Interviewer: An arginine juts from a helix of our target, an orphan protein from Gammaproteobacteria, beside a stretch of leucines and alanines. Facing it is an 81-residue minibinder.

The target: MKPNTTQAMQNLIEQIKAALPFGVPEHEICAGVCVGCPKKLMEYISSEVEYWECKLENDEKPSLLDLSDLARVGSKVHRSMVKNKLV

The starting binder: PLPYAERNPKLRPTYLFMRTFANVLVGEHREFRREHPAVNEPVERAFGEAVAAFERFANRGDRGAEERFFDAVDRFARLIQ

Co-folded model of the target and the binder:
């Protein structure tokens, strides 16, 4: 059976949305002294998620490298959110 | 019992990201070996390194293991394409 990278990308996106503060307004993300650029990191991961949601809706199959790239970025953004006490 | 990284709130999202990808990796490795019966040492090395790094992160929370996991996965992906 061939692995389902589409399902894996959908699961990864769901996990990213559950782990990161997408519902927090930009003004609240960086309301004081920030470590790194949490606002820019959230903008970037949001753009990547929307990009892949669109591609999946159009039946475009992600590669292993696409999954690896998104997972790596998701982990980096989450570390930043932890450092800034946003999660 | 849950792995250390799964129990640690600061590591759990990263663990789940890696686990989702690791499940795909196992399936891709199985398919590759079925289609290419002869042992491919570079493929087996990259796969083994990814598994070892995932286990080290899961059991110890080693951030170096996270980077090694994704690097090994990238090598595996490039080798089997």
């Amino acid at each position: 059976m061939k692995p389902n990278t589409t399902q894996a990308m959908q699961n990864l996106i769901e996990q990213i949305k559950a782990a990161l503060p997408f519902g927090v307004p930009e003004h609240e993300i960086c309301a004081g002294v920030c470590v790194g650029c949490p606002k820019k990191l959230m903008e970037y991961i949001s753009s990547e998620v929307e990009y892949w949601e669109c591609k999946l809706e159009n039946d475009e199959k992600p590669s292993l490298l696409d999954l690896s790239d998104l997972a790596r970025v998701g982990s980096k953004v989450h570390r930043s959110m932890v450092k800034n006490k946003l999660v | 019992p849950l792995p250390y990284a799964e129990r640690n709130p600061k590591l759990r999202p990263t663990y789940l990201f890696m686990r989702t990808f690791a499940n795909v990796l196992v399936g891709e490795h199985r398919e590759f070996r079925r289609e290419h019966p002869a042992v491919n040492e570079p493929v087996e090395r990259a796969f083994g390194e990814a598994v070892a790094a995932f286990e080290r992160f899961a059991n110890r929370g080693d951030r170096g293991a996270e980077e090694r996991f994704f690097d090994a996965v990238d090598r595996f992906a490039r080798l089997i394409q």

How are the mutants judged?

Designer: Each is built on and compared with the template, the best design so far. All structures and binding outcomes here are computed predictions, not measurements.

Interviewer: What's the effect of F17->S + F21->N + E28->Q + F70->L on binding?

Designer: Strongly negative, by prediction. Binder F17 normally nestles among target L12, Q15, I16, G74 and S75, while binder F21 covers target L64, L67 and S68. The mutant has no reliable placement, so no single replacement can be blamed, though a small polar serine may leave the pocket around position 17 unfilled.

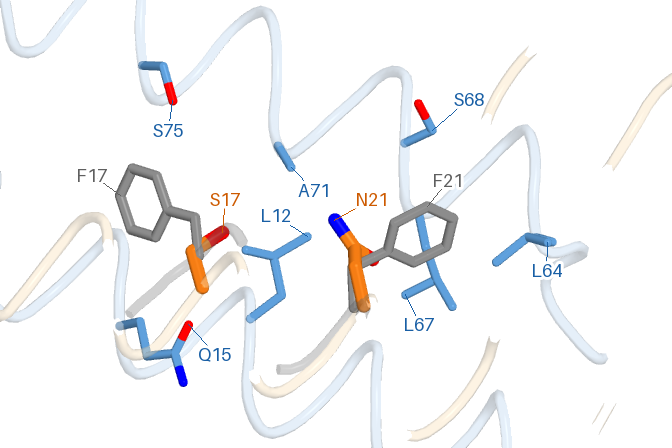
F17->S + F21->N, with old side chains gray, new ones orange, and target residues, including L12 and L67, blue. The close-ups each come from a single predicted structure, whose polar contacts are dashed; the description keeps to bonds found in a majority of the models.

Interviewer: Is T20->M + V73->Q + D74->H + R78->F likely to make the binder stickier?

Designer: No, likely far less sticky. Binder Q73 and H74 hydrogen-bond to target S68 and D69 respectively, but position 74 loses its salt bridge to target R72, and binder P13 leaves target A19 and H78. New hydrogen bonds need not mean a better fit.

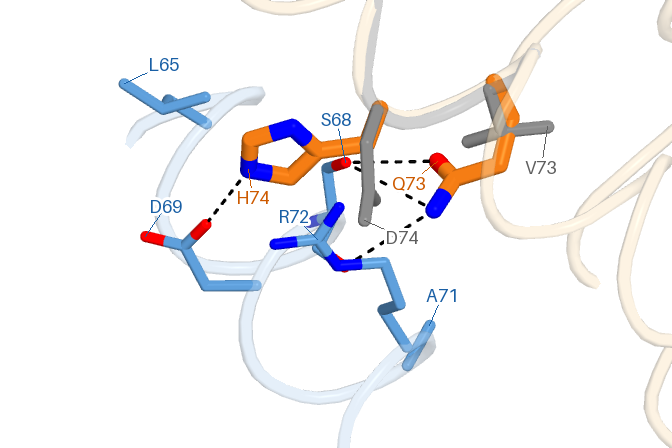
V73->Q + D74->H near target S68, D69 and R72, with the old binder overlaid on the new pose.

Interviewer: Suppose I order F17->R + D74->F. Does it bind better or worse?

Designer: Much worse, the prediction says, with no dependable pose. The replacements put a charge where a ring meets target L12 and I16, and a ring where an acid pairs with target R72. Either could be responsible.

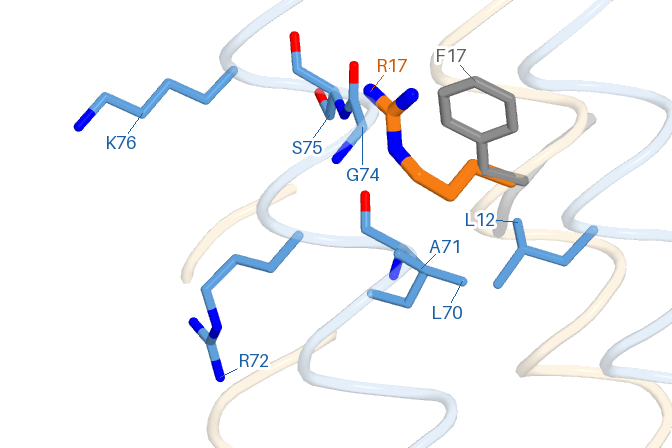
F17->R laid onto the template's pose, near target L12, A71 and S75.

Interviewer: Is E31->W + F70->I expected to increase affinity?

Designer: No, a large decrease is expected. Binder W31 rests against target M1 and K2, but position 70 loses target A71 and a backbone hydrogen bond with target R72. Isoleucine branches close to the backbone and may fit this helical position poorly.

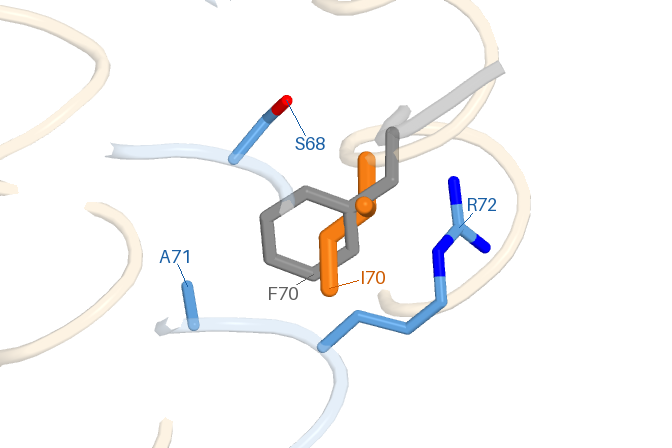
F70->I beside target S68, A71 and R72.

Interviewer: What would you expect F17->R + E66->D to do to binding strength?

Designer: Probably weaken it greatly. Binder R17 keeps only target Q15, and the shorter acid at 66 no longer reaches target S75 or R79. I suspect the greasy pocket rejects arginine's charge.

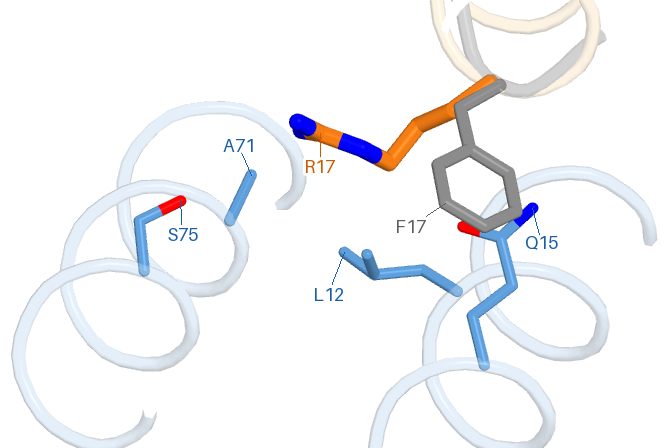
F17->R near target L12 and Q15, with the old binder overlaid on the new pose.

Interviewer: In brief, what's the effect of P13->N + F17->Y + G27->V + R78->M?

Designer: Very negative in the prediction, which finds no trustworthy arrangement. Tyrosine's hydroxyl might crowd the pocket by target I16 and G74, but the other replacements cloud that reading.

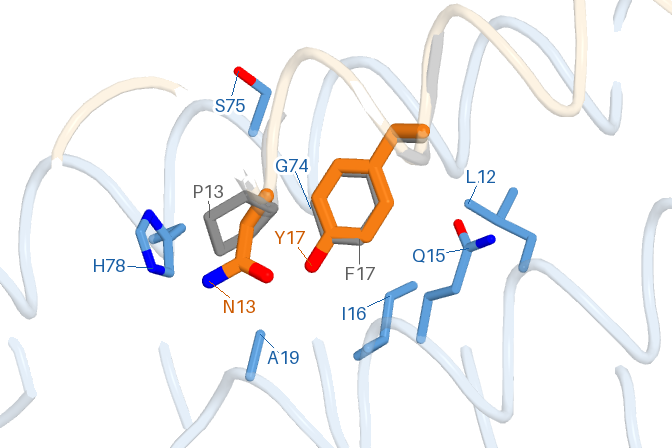
P13->N + F17->Y near target I16, A19, G74 and H78.

Interviewer: Is P13->N + E66->S likely to be stickier?

Designer: Yes, likely far stickier, and it becomes the template. Binder N13 keeps proline's contacts with target A19 and H78 and adds a hydrogen bond to that histidine. Position 66 lets go of target S75 and R79, while binder F17 gains target A19 and A71. The ring may seat better, though neither replacement can claim sole credit.

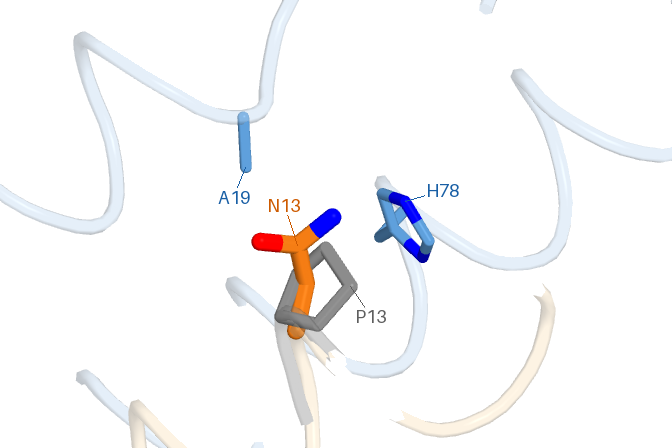
P13->N beside target A19 and H78.

Interviewer: Would F17->M + E31->R + F70->I + F76->W bind better or worse than this template?

Designer: Far worse, as modelled. Binder M17 retains only target L12 and Q15, and position 31 loses target M1, although binder W76 still meets target L64. A flexible nonpolar chain may be a poor substitute for a flat ring at 17.

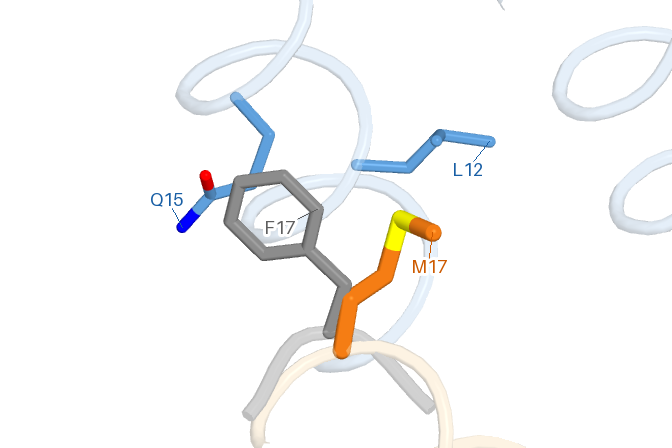
F17->M near target L12 and Q15, with the old binder overlaid on the new pose.

Interviewer: Should L16->M + F76->D raise affinity?

Designer: No, a steep drop is expected. Position 16 loosens against target Q15, and position 76 loses target L64. A carboxylate is plausibly a poor neighbour for that leucine.

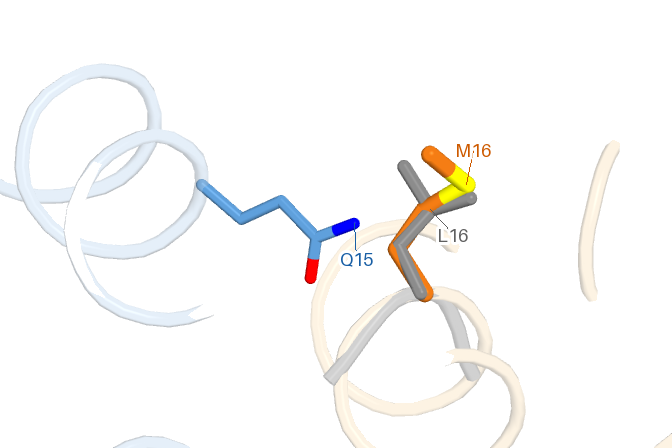
L16->M beside target Q15.

Interviewer: What, if anything, should T14->S + F21->A do to binding?

Designer: Probably nothing much, so the template stays. Position 14 loses its hydrogen bond to target S75, and binder A21 merely grazes target L64, while binder T20 picks up target A8 and Q15. Despite its broad contacts, the ring at 21 seems dispensable.

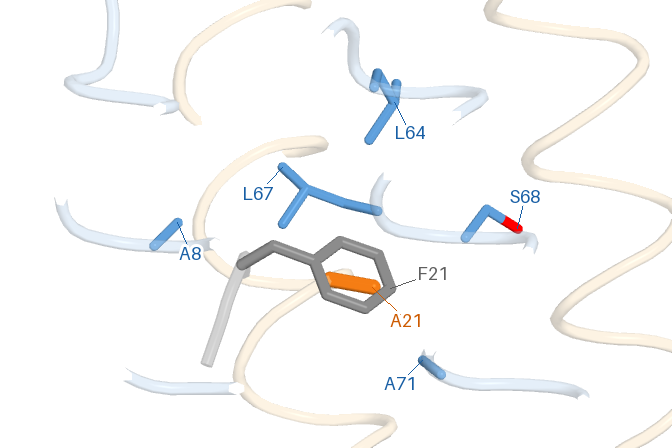
F21->A near target L64, L67, S68 and A71.

Interviewer: What's the effect of K10->M + G27->Y + E31->Q + F70->W?

Designer: Sharply negative, as computed. Tryptophan may be too bulky where binder F70 lies against target A71 and R72, but without a credible pose the cause stays open.

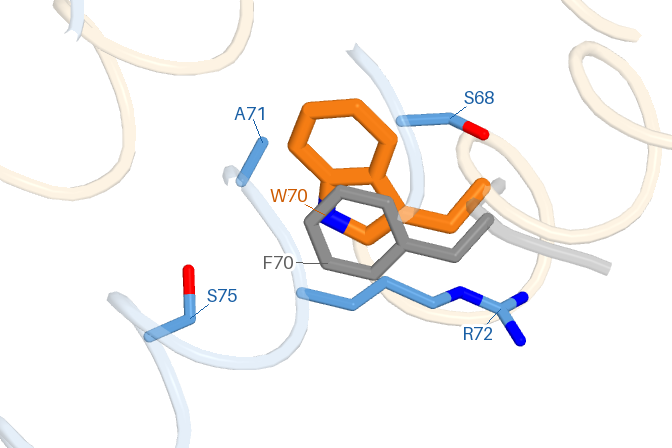
F70->W near target A71, R72 and S75.

Interviewer: Is L25->M + F70->V likely to add stickiness?

Designer: No, it is predicted to remove a great deal. Binder M25 only brushes target L64, and binder V70 loses target A71 and scarcely reaches target R72. Valine may be too short to span that gap.

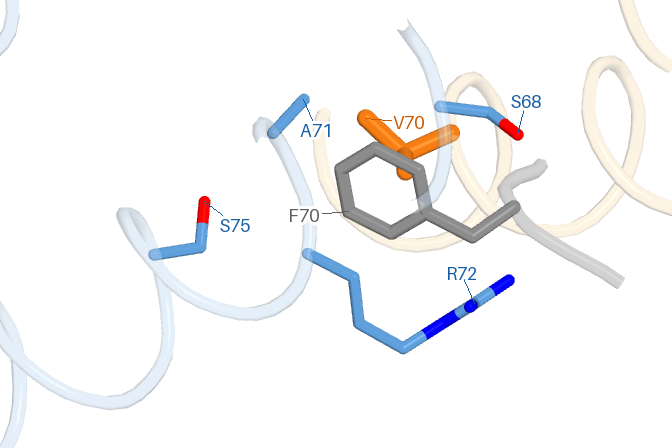
F70->V near target S68, A71 and R72.

Interviewer: If I order V24->Y + D74->K, do I get better or worse binding?

Designer: Much worse, by prediction. Binder Y24 keeps valine's contacts and adds target A8, but position 74 loses its bonds to target S68 and R72. Lysine may repel that arginine, or tyrosine may wedge the surfaces apart.

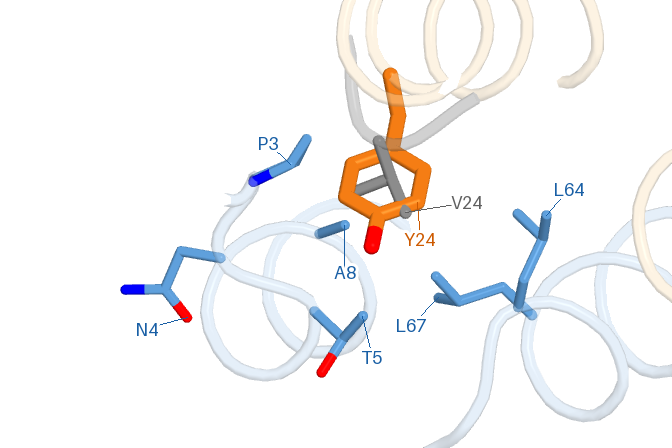
V24->Y among target P3, T5, A8, L64 and L67.

Interviewer: Is an affinity gain expected from F17->R + R78->F?

Designer: No, a large loss is expected. Binder position 78 skims target L65 either way, whereas binder R17 again holds only target Q15. That points toward the lost pocket contacts.

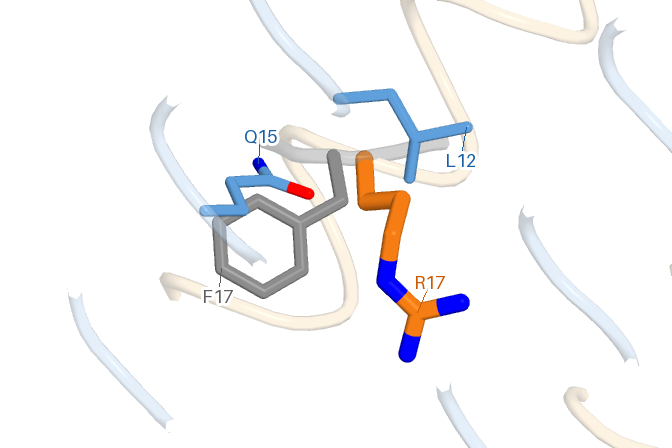
F17->R near target L12 and Q15, with the old binder overlaid on the new pose.

Interviewer: What do you expect from E67->H + A77->Q?

Designer: Probably much weaker binding, and no clear pose emerges. In the template, binder E67 pairs with target R72, and binder A77 tucks against target L64 and L65. Losing the charge could hurt, as could forcing glutamine against those leucines.

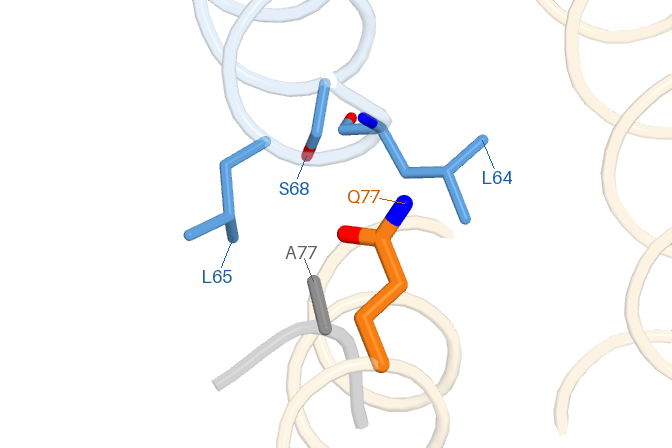
A77->Q beside target L64, L65 and S68.

Interviewer: What's the effect of E31->F + D74->V?

Designer: Neutral, by prediction, so the template stands. Position 31 loses its hydrogen bond to the backbone of target M1. Binder V74 gives up target S68 and R72 but keeps L65. Removing an acid near target D69 may offset the lost salt bridge, provided the newcomer is small and uncharged.

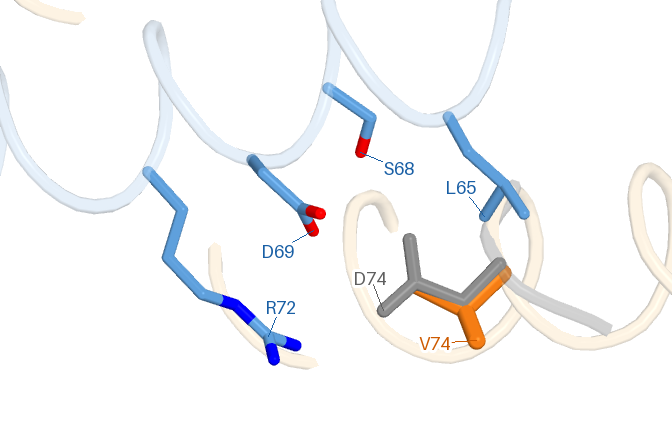
D74->V near target L65, S68, D69 and R72.

Interviewer: Is T14->N + F17->Q likely to make the binder stickier?

Designer: No, it is predicted to be far less sticky. Binder N14 lets go of target S75. Binder Q17 hydrogen-bonds to target Q15 but abandons the rest of the pocket, and binder N13 comes away from target A19 and H78. A polar bond at the rim probably cannot repay the loss of a buried ring.

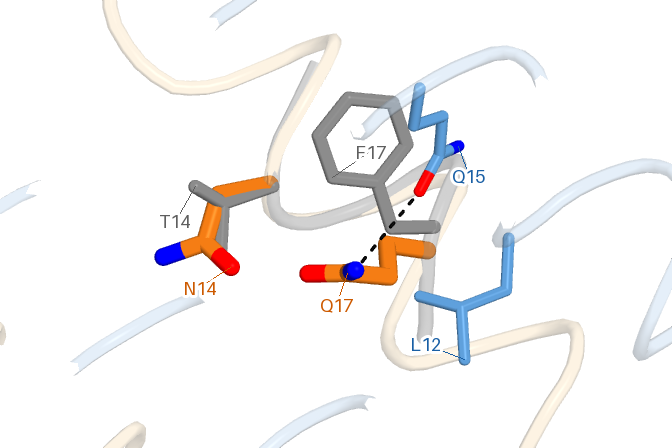
T14->N + F17->Q near target L12 and Q15, with the old binder overlaid on the new pose.

Interviewer: Say I order N13->P + F21->V + R60->T + F70->L. Does it bind better or worse than the template?

Designer: Better; predicted binding improves, and it becomes the template. Binder L70 lies against target S68, A71 and R72, binder V21 keeps target L67, and binder M18 gains target A71. This combination of slimmer side chains may let the helices settle together, though the credit cannot be divided. Position 60 makes no lasting contact, and restoring proline sacrifices the hydrogen bond to target H78, so that bond appears optional.

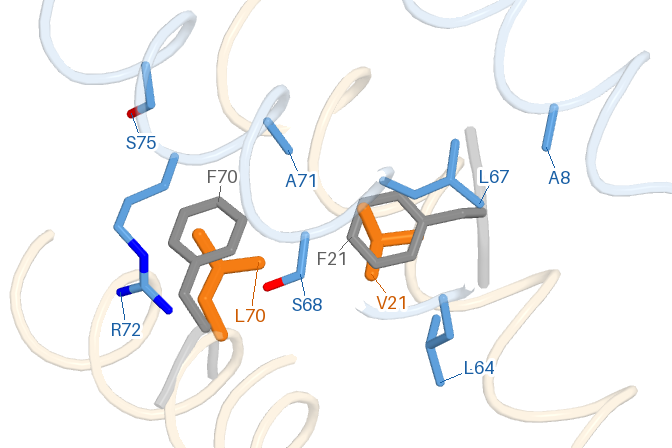
F21->V + F70->L near target L67, S68, A71 and R72.

Interviewer: Is F17->H + D71->Y expected to increase affinity?

Designer: No, little change is expected, and the template stays. Binder H17 keeps most of phenylalanine's neighbours, including target L12, I16, A71 and G74, and hydrogen-bonds to target Q15. A flat, compact ring may be what the pocket selects, even a polar one. Binder positions 67 and 71 both lose their salt bridges to target R72, a cost that is either small or offset by the new bonding.

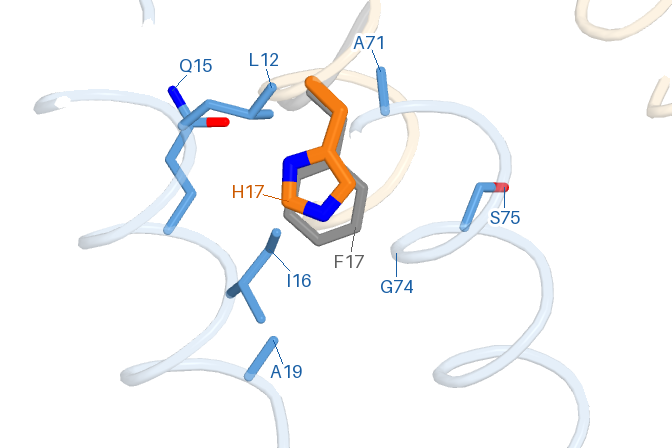
F17->H among target L12, Q15, I16, A71 and G74.

Interviewer: Which design comes out best overall?

Designer: The current template, predicted to bind far better than the start, with a confidently modelled interface. Position 13 is proline again, so it differs from the start by F21->V + R60->T + E66->S + F70->L.

Its sequence: PLPYAERNPKLRPTYLFMRTVANVLVGEHREFRREHPAVNEPVERAFGEAVAAFERFANTGDRGASERFLDAVDRFARLIQ

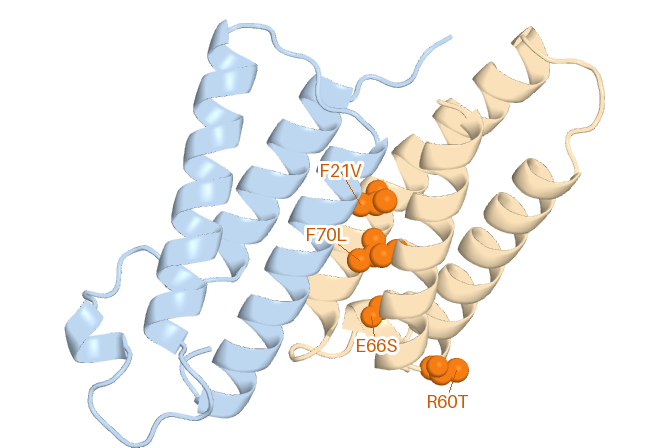
The final complex, with the target pale blue, the binder pale orange, and side chains that differ from the start as orange spheres.

Interviewer: So what does this target want from a binder?

Designer: The predictions favor a compact ring at binder position 17, phenylalanine or perhaps histidine, seated among target L12, Q15, I16, A71 and G74. At binder position 70 they favor leucine or phenylalanine against target A71 and R72. The patch formed by target L64, L65 and L67 suits nonpolar partners, supplied by binder V21, V24, V73, F76 and A77, and a small one suffices at 21. Binder acids E67, D71 and D74 surround target R72, though not every salt bridge seems necessary. Proline or asparagine serves at binder position 13, and serine at 66 is part of the best design.

They disfavor mutants with serine, arginine, glutamine, methionine or tyrosine at binder position 17, and valine, isoleucine or tryptophan at 70. The same goes for lysine, histidine or phenylalanine at 74, aspartate at 76, and glutamine at 77. Each of these comes with other replacements, so the recurring patterns at 17 and 70 deserve the most weight.